# Binder design against the bacterial FAD assembly factor SdhE

Target sequence: MNTQINKTKWKCRRGLRELDLLFRKFSGDHLETLSKEDFDMFNSILDLEDQPLYDFIFKGTSLGNQTQEDFILQHIKKFLKQ

Starting minibinder sequence: QMSKTLARLIILIAKLLEEELKKNGGKMSREEMFRYARKYADEFIEYLEDDSEQEIFGDLAFKLVDIILENQ

This is the structural model for those sequences.
């Protein structure tokens, strides 16, 4: 049963279209392959509001959490080019 | 074939999303509506035992937001 995966996929759906597209690309290709630690980290990022996420990803404004920022830069931002 | 449970939950979430919009005077951003869609979908997922039905429900729930906002 992939209920936890499906719940996380729903959290990827964002009102800001740039975030919606980015998170859908990431989750569609990689979500089932994440370690438990990485899955939990991704979920913590998805609990953030759209505007702070947009401001970090596209404008460079700090989220106030280095571990979340490092995860986004290392794993998620590369899907902007796809 | 769509199960009776899936059909009923789709109707229910559409109704709940329309009620949220009405409570806010017909003015909610797409972001706010998506937040409610996620909230309700998370509450309803446990009633759908089939993974494929969970996926169908999620796809429709977020499409319903745009449909509802377009009909304002």
């Amino acid at each position: 049963m992939n209920t936890q995966i499906n719940k996380t996929k729903w959290k990827c759906r964002r009102g800001l279209r740039e975030l919606d597209l980015l998170f859908r690309k990431f989750s569609g290709d990689h979500l089932e392959t994440l370690s438990k630690e990485d899955f939990d980290m991704f979920n913590s990022i998805l609990d953030l509001e759209d505007q702070p996420l947009y401001d970090f990803i596209f404008k460079g404004t700090s989220l106030g959490n280095q571990t979340q920022e490092d995860f986004i830069l290392q794993h998620i931002k590369k899907f902007l080019k796809q | 074939q769509m199960s009776k449970t899936l059909a009923r939950l789709i109707i229910l979430i559409a109704k709940l999303l329309e009620e949220e919009l009405k409570k806010n005077g017909g003015k909610m951003s797409r972001e706010e509506m998506f937040r409610y869609a996620r909230k309700y979908a998370d509450e309803f997922i446990e009633y759908l035992e089939d993974d494929s039905e969970q996926e169908i429900f999620g796809d429709l729930a977020f499409k319903l937001v745009d449909i509802i906002l377009e009909n304002q």

Every structure and binding effect described here was predicted by computation, not measured.

## 1. E31R

The first variant put arginine in place of Glu31, on binder helix 2, which rested against target Asp50 and shared a negative charge with it and nearby Glu49. The edit was predicted to be deleterious, so the starting design remained the baseline. No reliable bound structure emerged to explain why a complementary charge did not help.

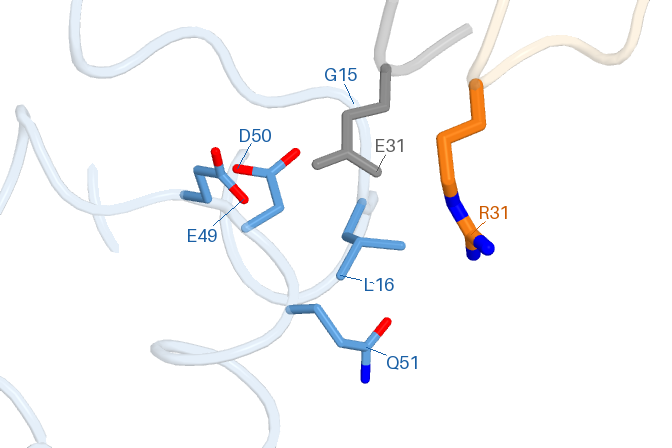
E31R near target Glu49 and Asp50, with the old side chain gray, the new one orange and target residues blue. Throughout, dashed lines are the polar contacts of just the one model drawn; the description keeps to bonds found in a majority of the models.

## 2. R38K

Binder Arg38, also on helix 2, lay against target Trp10 and Lys11 and hydrogen-bonded to the Arg13 backbone, close to the positive Arg14. With lysine here, the binder was less likely to bind, by the model, and the edit was dropped. The variant could not be placed with confidence, but lysine may substitute poorly for arginine's flat, hydrogen-bonding guanidinium group.

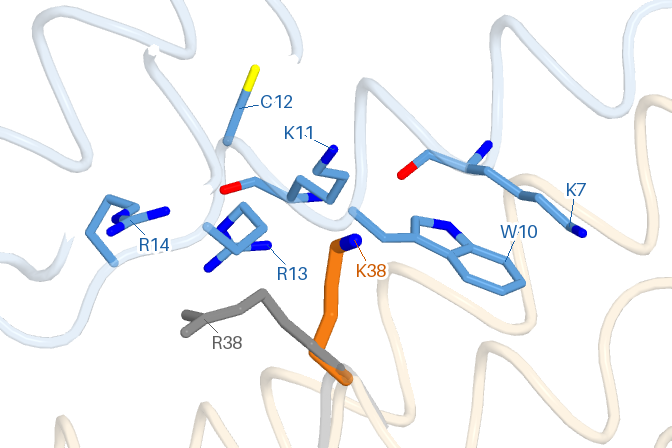
R38K, overlaid on the baseline pose, near target Trp10, Lys11, Arg13 and Arg14.

## 3. F34Y/A41L

Two helix 2 residues were enlarged: Phe34, which covered the target's Arg13–Gly15 loop, and Ala41, which touched target Trp10. The predicted effect was positive, and this variant became the baseline.

Both new side chains kept the same partners, while binder Phe57 lost contact with Trp10. Leucine may have covered the indole ring more fully, although neither edit was tested alone.

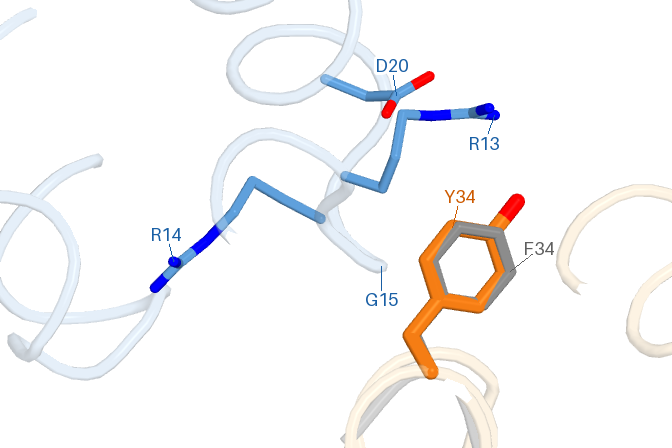
F34Y beside target Arg13, Arg14 and Gly15.

## 4. E31S

Binder Glu31, still pressed against the like charge of target Asp50, was changed to serine. This was predicted to be beneficial and was carried forward. Ser31 stayed in contact with Asp50 and formed a hydrogen bond to it. Given the arginine result, the gain probably came from relieving repulsion with a side chain small enough to fit and able to donate a hydrogen bond.

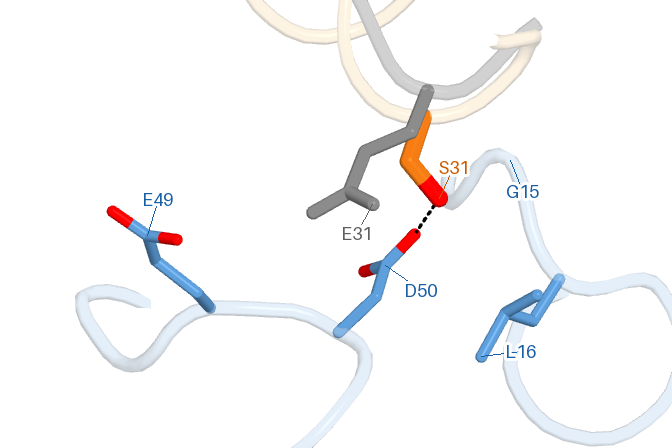
E31S beside target Glu49 and Asp50.

## 5. E55V

Valine replaced Glu55 on binder helix 3, where it only grazed target Asn6 and Lys9. By the model, the variant was more likely to bind, and it became the baseline.

Val55 merely brushed Asn6, but binder Asp51 gained a hydrogen bond to that residue. The benefit may have been indirect, through a shift in how helix 3 sat.

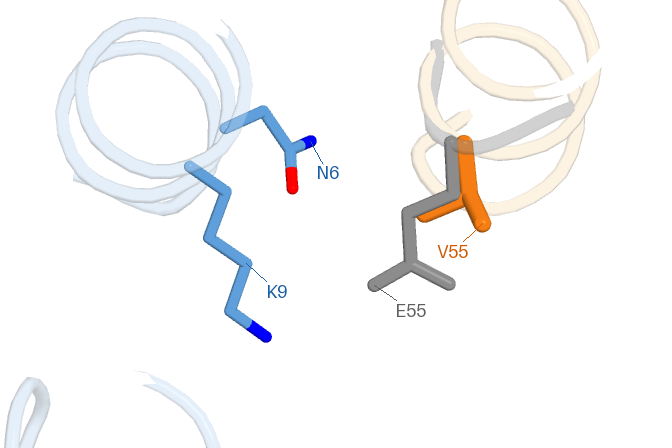
E55V near target Asn6 and Lys9.

## 6. S31V/L41W

This variant altered binder Ser31, hydrogen-bonded to target Asp50, and binder Leu41, which lay on target Trp10. The pair had a negative predicted effect and was discarded.

Val31 touched target Gly15, Leu16 and Asp50 without the hydrogen bond, Trp41 stayed on Trp10, and binder Glu46 gained a salt bridge to target Lys7. A nonpolar group beside a carboxylate, or crowding at Trp10, could have outweighed the added contacts.

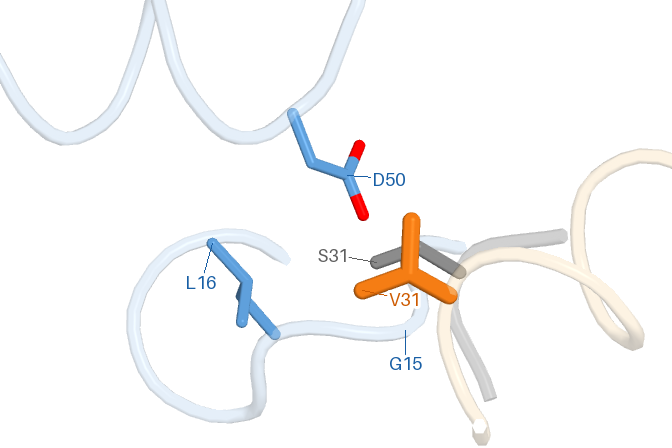
S31V near target Gly15, Leu16 and Asp50.

## 7. R38D/Q54Y

Aspartate replaced binder Arg38, the partner of the target's Arg13 backbone, and tyrosine replaced Gln54 on helix 3, which hydrogen-bonded to target Thr3 and Asn6. The variant was far less likely to bind, by the model, and the baseline stood.

No dependable pose was obtained. Aspartate lacks arginine's reach and hydrogen-bond donors, and tyrosine is much bulkier than glutamine, so either could have been responsible.

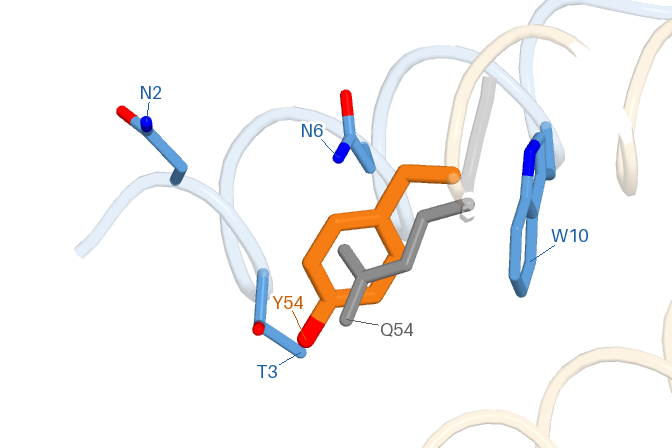
Q54Y, overlaid on the baseline pose, near target Thr3, Asn6 and Trp10.

## 8. I45M/F62W

The next edits fell on Ile45 of binder helix 2, which touched target Thr3, Lys7 and Trp10, and Phe62 of helix 3, which touched target Trp10 and Arg13. They were predicted to be strongly deleterious and were not kept.

Met45 contacted target Asn6 and Lys7, having left Thr3 and Trp10, while Trp62 retained the old partners. Binder Asp42 gained a backbone hydrogen bond, and Glu46 a salt bridge, to Lys7. Disturbed packing around Trp10 plausibly cost more than these polar contacts returned.

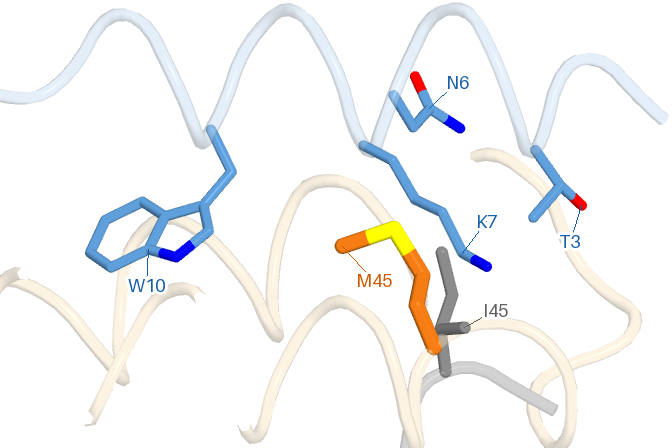
I45M among target Thr3, Asn6, Lys7 and Trp10.

## 9. R38M/V55I

Binder Arg38, which spanned target Trp10, Lys11 and the Arg13 backbone, became methionine, while binder Val55, at the fringe of target Asn6, became isoleucine. The predicted effect was negative, leaving the baseline unchanged.

Met38 preserved the packing on Trp10 and Lys11, and Ile55 remained peripheral. The lost backbone hydrogen bond is the likeliest cause, even though the repulsion from target Arg14 also disappeared.

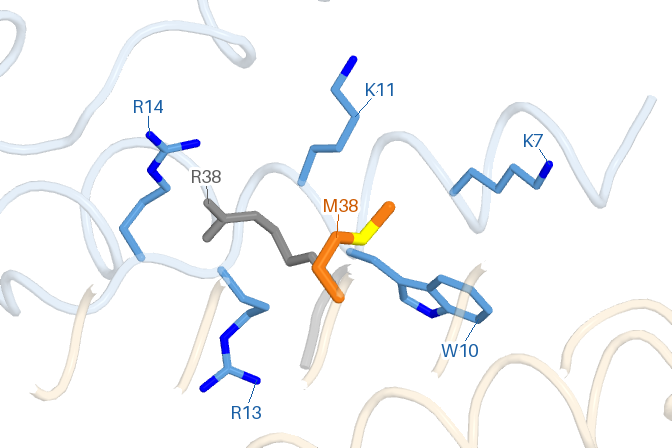
R38M near target Trp10, Lys11, Arg13 and Arg14.

## 10. R35K

Arg35 on binder helix 2, which formed a salt bridge with target Glu49, was exchanged for lysine. The edit was predicted to be neutral and was not adopted. Lys35 kept the bridge and lay against Glu49, suggesting that either cation could serve here.

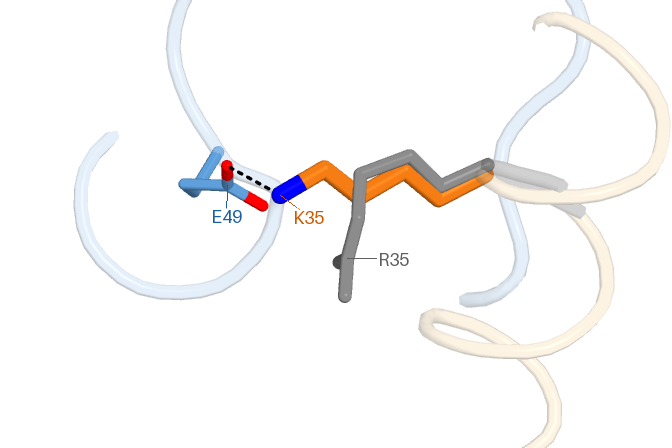
R35K beside target Glu49.

## 11. Y34A/D51K

Alanine replaced binder Tyr34, which covered the target's Arg13–Gly15 loop, and lysine replaced Asp51 on helix 3, which hydrogen-bonded to target Asn6. Binding became much less likely, by the model, and both edits were dropped.

Ala34 scarcely reached the loop. Lys51 lost the bond to Asn6 and lay against target Met1 and Thr3, and binder Val55 also touched Met1. Either the uncovered loop or the missing hydrogen bond could account for the decline.

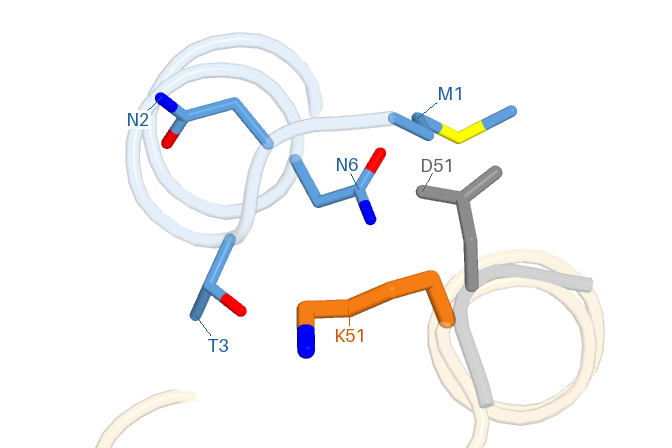
D51K near target Met1, Thr3 and Asn6.

## 12. R38P/L41I

Both binder residues edited here contacted target Trp10, and Arg38 also held Lys11 and the Arg13 backbone. A large negative effect was predicted, so the baseline was retained.

Pro38 and Ile41 touched only Trp10. Binder Asp42 and Ile45 lost their hold on target Lys7, while binder Arg30 and Arg35 approached the like charges of target Arg13 and Arg14, respectively. Arg35 also gained a hydrogen bond to the target's Leu46 backbone. Such widespread changes suggest that proline, which lacks a backbone NH, distorted helix 2, though its effect was not isolated.

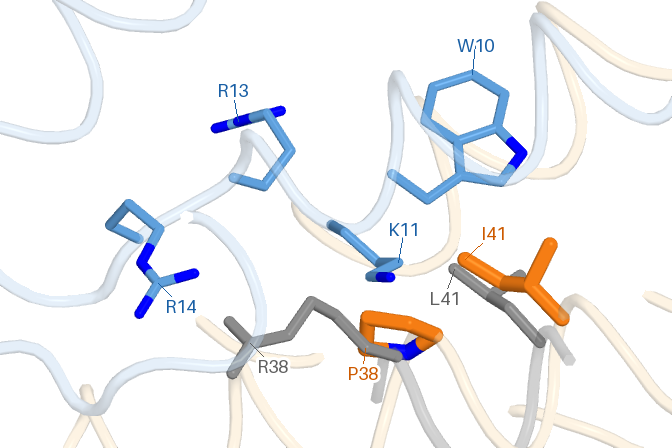
R38P/L41I near target Trp10, Lys11, Arg13 and Arg14.

## 13. K22E

This edit reversed the charge of Lys22 on binder helix 1, which had no consistent contact with the target. By the model, the variant was about as likely to bind as the baseline, which stayed in place. Glu22 found no lasting partner either, as expected away from the interface.

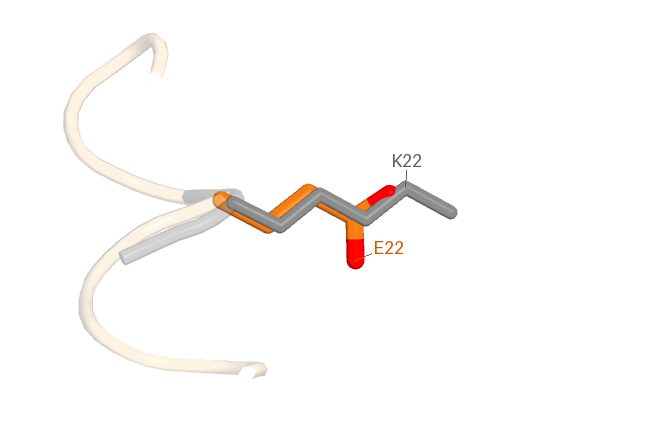
K22E, with no target residue near enough to be drawn.

## 14. D51S/Q54Y

Two polar residues on binder helix 3 were changed: Asp51, hydrogen-bonded to target Asn6, and Gln54, bonded to both Thr3 and Asn6. The combination was predicted to be highly deleterious and was set aside.

Ser51 touched Thr3 and hydrogen-bonded to it, whereas Tyr54 lay against target Thr3, Asn6 and Lys7 without such bonds. Losing both bonds to Asn6 was probably costly. Each variant containing Q54Y fared far worse than its baseline, but each carried a second edit.

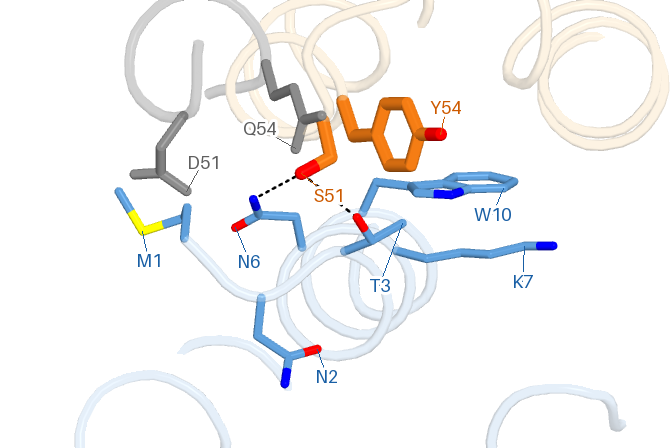
D51S/Q54Y near target Thr3, Asn6 and Lys7.

## 15. Y34F/Q54E

Binder Tyr34, on the target's Arg13–Gly15 loop, reverted to phenylalanine, and binder Gln54, bonded to target Thr3 and Asn6, became glutamate. The predicted effect was neutral, and the baseline was kept.

Phe34 covered the same loop, and Glu54 lay against Thr3 and Asn6 with both hydrogen bonds intact. Unless opposing effects cancelled, neither the tyrosine hydroxyl nor the glutamine amide was essential.

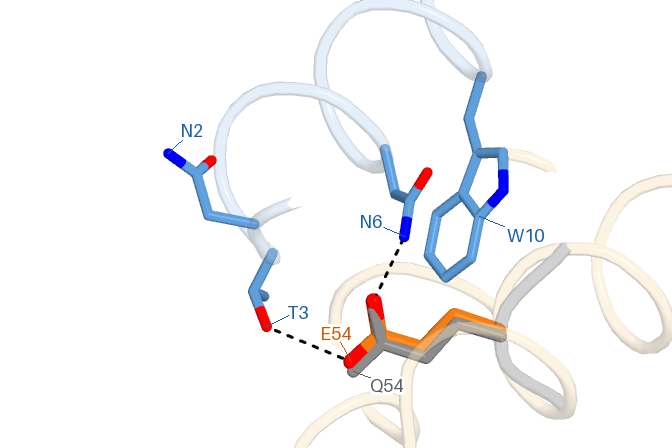
Q54E near target Thr3 and Asn6.

## 16. D42I/I45V

On binder helix 2, isoleucine replaced Asp42, which formed a salt bridge with target Lys7, and valine replaced Ile45, which touched target Thr3, Lys7 and Trp10. The pair was predicted to be beneficial and entered the baseline.

Ile42 lay against target Lys7 and Lys11, Val45 kept the partners of Ile45, and binder Phe57 regained contact with Trp10. Lysine has a long hydrocarbon stem, so nonpolar packing may have repaid the lost salt bridge, while the smaller valine may have let the surfaces settle together.

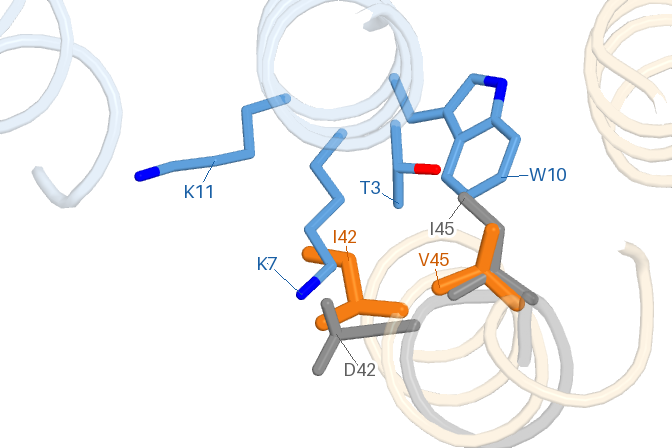
D42I/I45V among target Thr3, Lys7, Trp10 and Lys11.

## The final design

Variant 16 was the best overall. It carried E31S/F34Y/A41L/D42I/I45V/E55V and was, by the model, far more likely to bind than the starting design, with a confidently predicted interface.

Final sequence: QMSKTLARLIILIAKLLEEELKKNGGKMSRSEMYRYARKYLIEFVEYLEDDSEQVIFGDLAFKLVDIILENQ

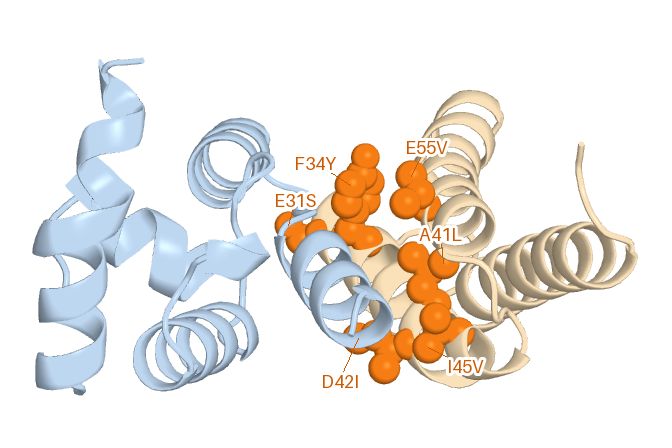
The final complex, with the target pale blue, the binder pale orange and side chains that differ from the start as orange spheres.

## What SdhE wants from a binder

The predictions favored a nonpolar enclosure for target Trp10, built from binder Leu41, Val45, Phe57 and Phe62, with Ile42 along the neighbouring target lysines. At the target's Arg13–Gly15 loop, they favored an aromatic ring at binder position 34 and arginine at 38, which combined packing with a backbone hydrogen bond. Every variant lacking Arg38 was predicted to be less likely to bind. Binder Arg30, never edited, bonded to the target's Gly15 backbone.

At the polar edges, the preferred binder residues were a small hydrogen-bond donor at 31, facing target Asp50, aspartate at 51 for target Asn6, and glutamine or glutamate at 54 for Thr3 and Asn6. Valine was favored over glutamate at 55, and either arginine or lysine served at 35.

The predictions argued against long charged residues at 31 and against replacing Arg38, even with lysine. On the evidence of paired edits only, they also disfavored proline within helix 2, valine at 31, alanine at 34, tryptophan at 41 or 62, methionine at 45, and residues at 51 or 54 that gave up the hydrogen bonds to target Asn6.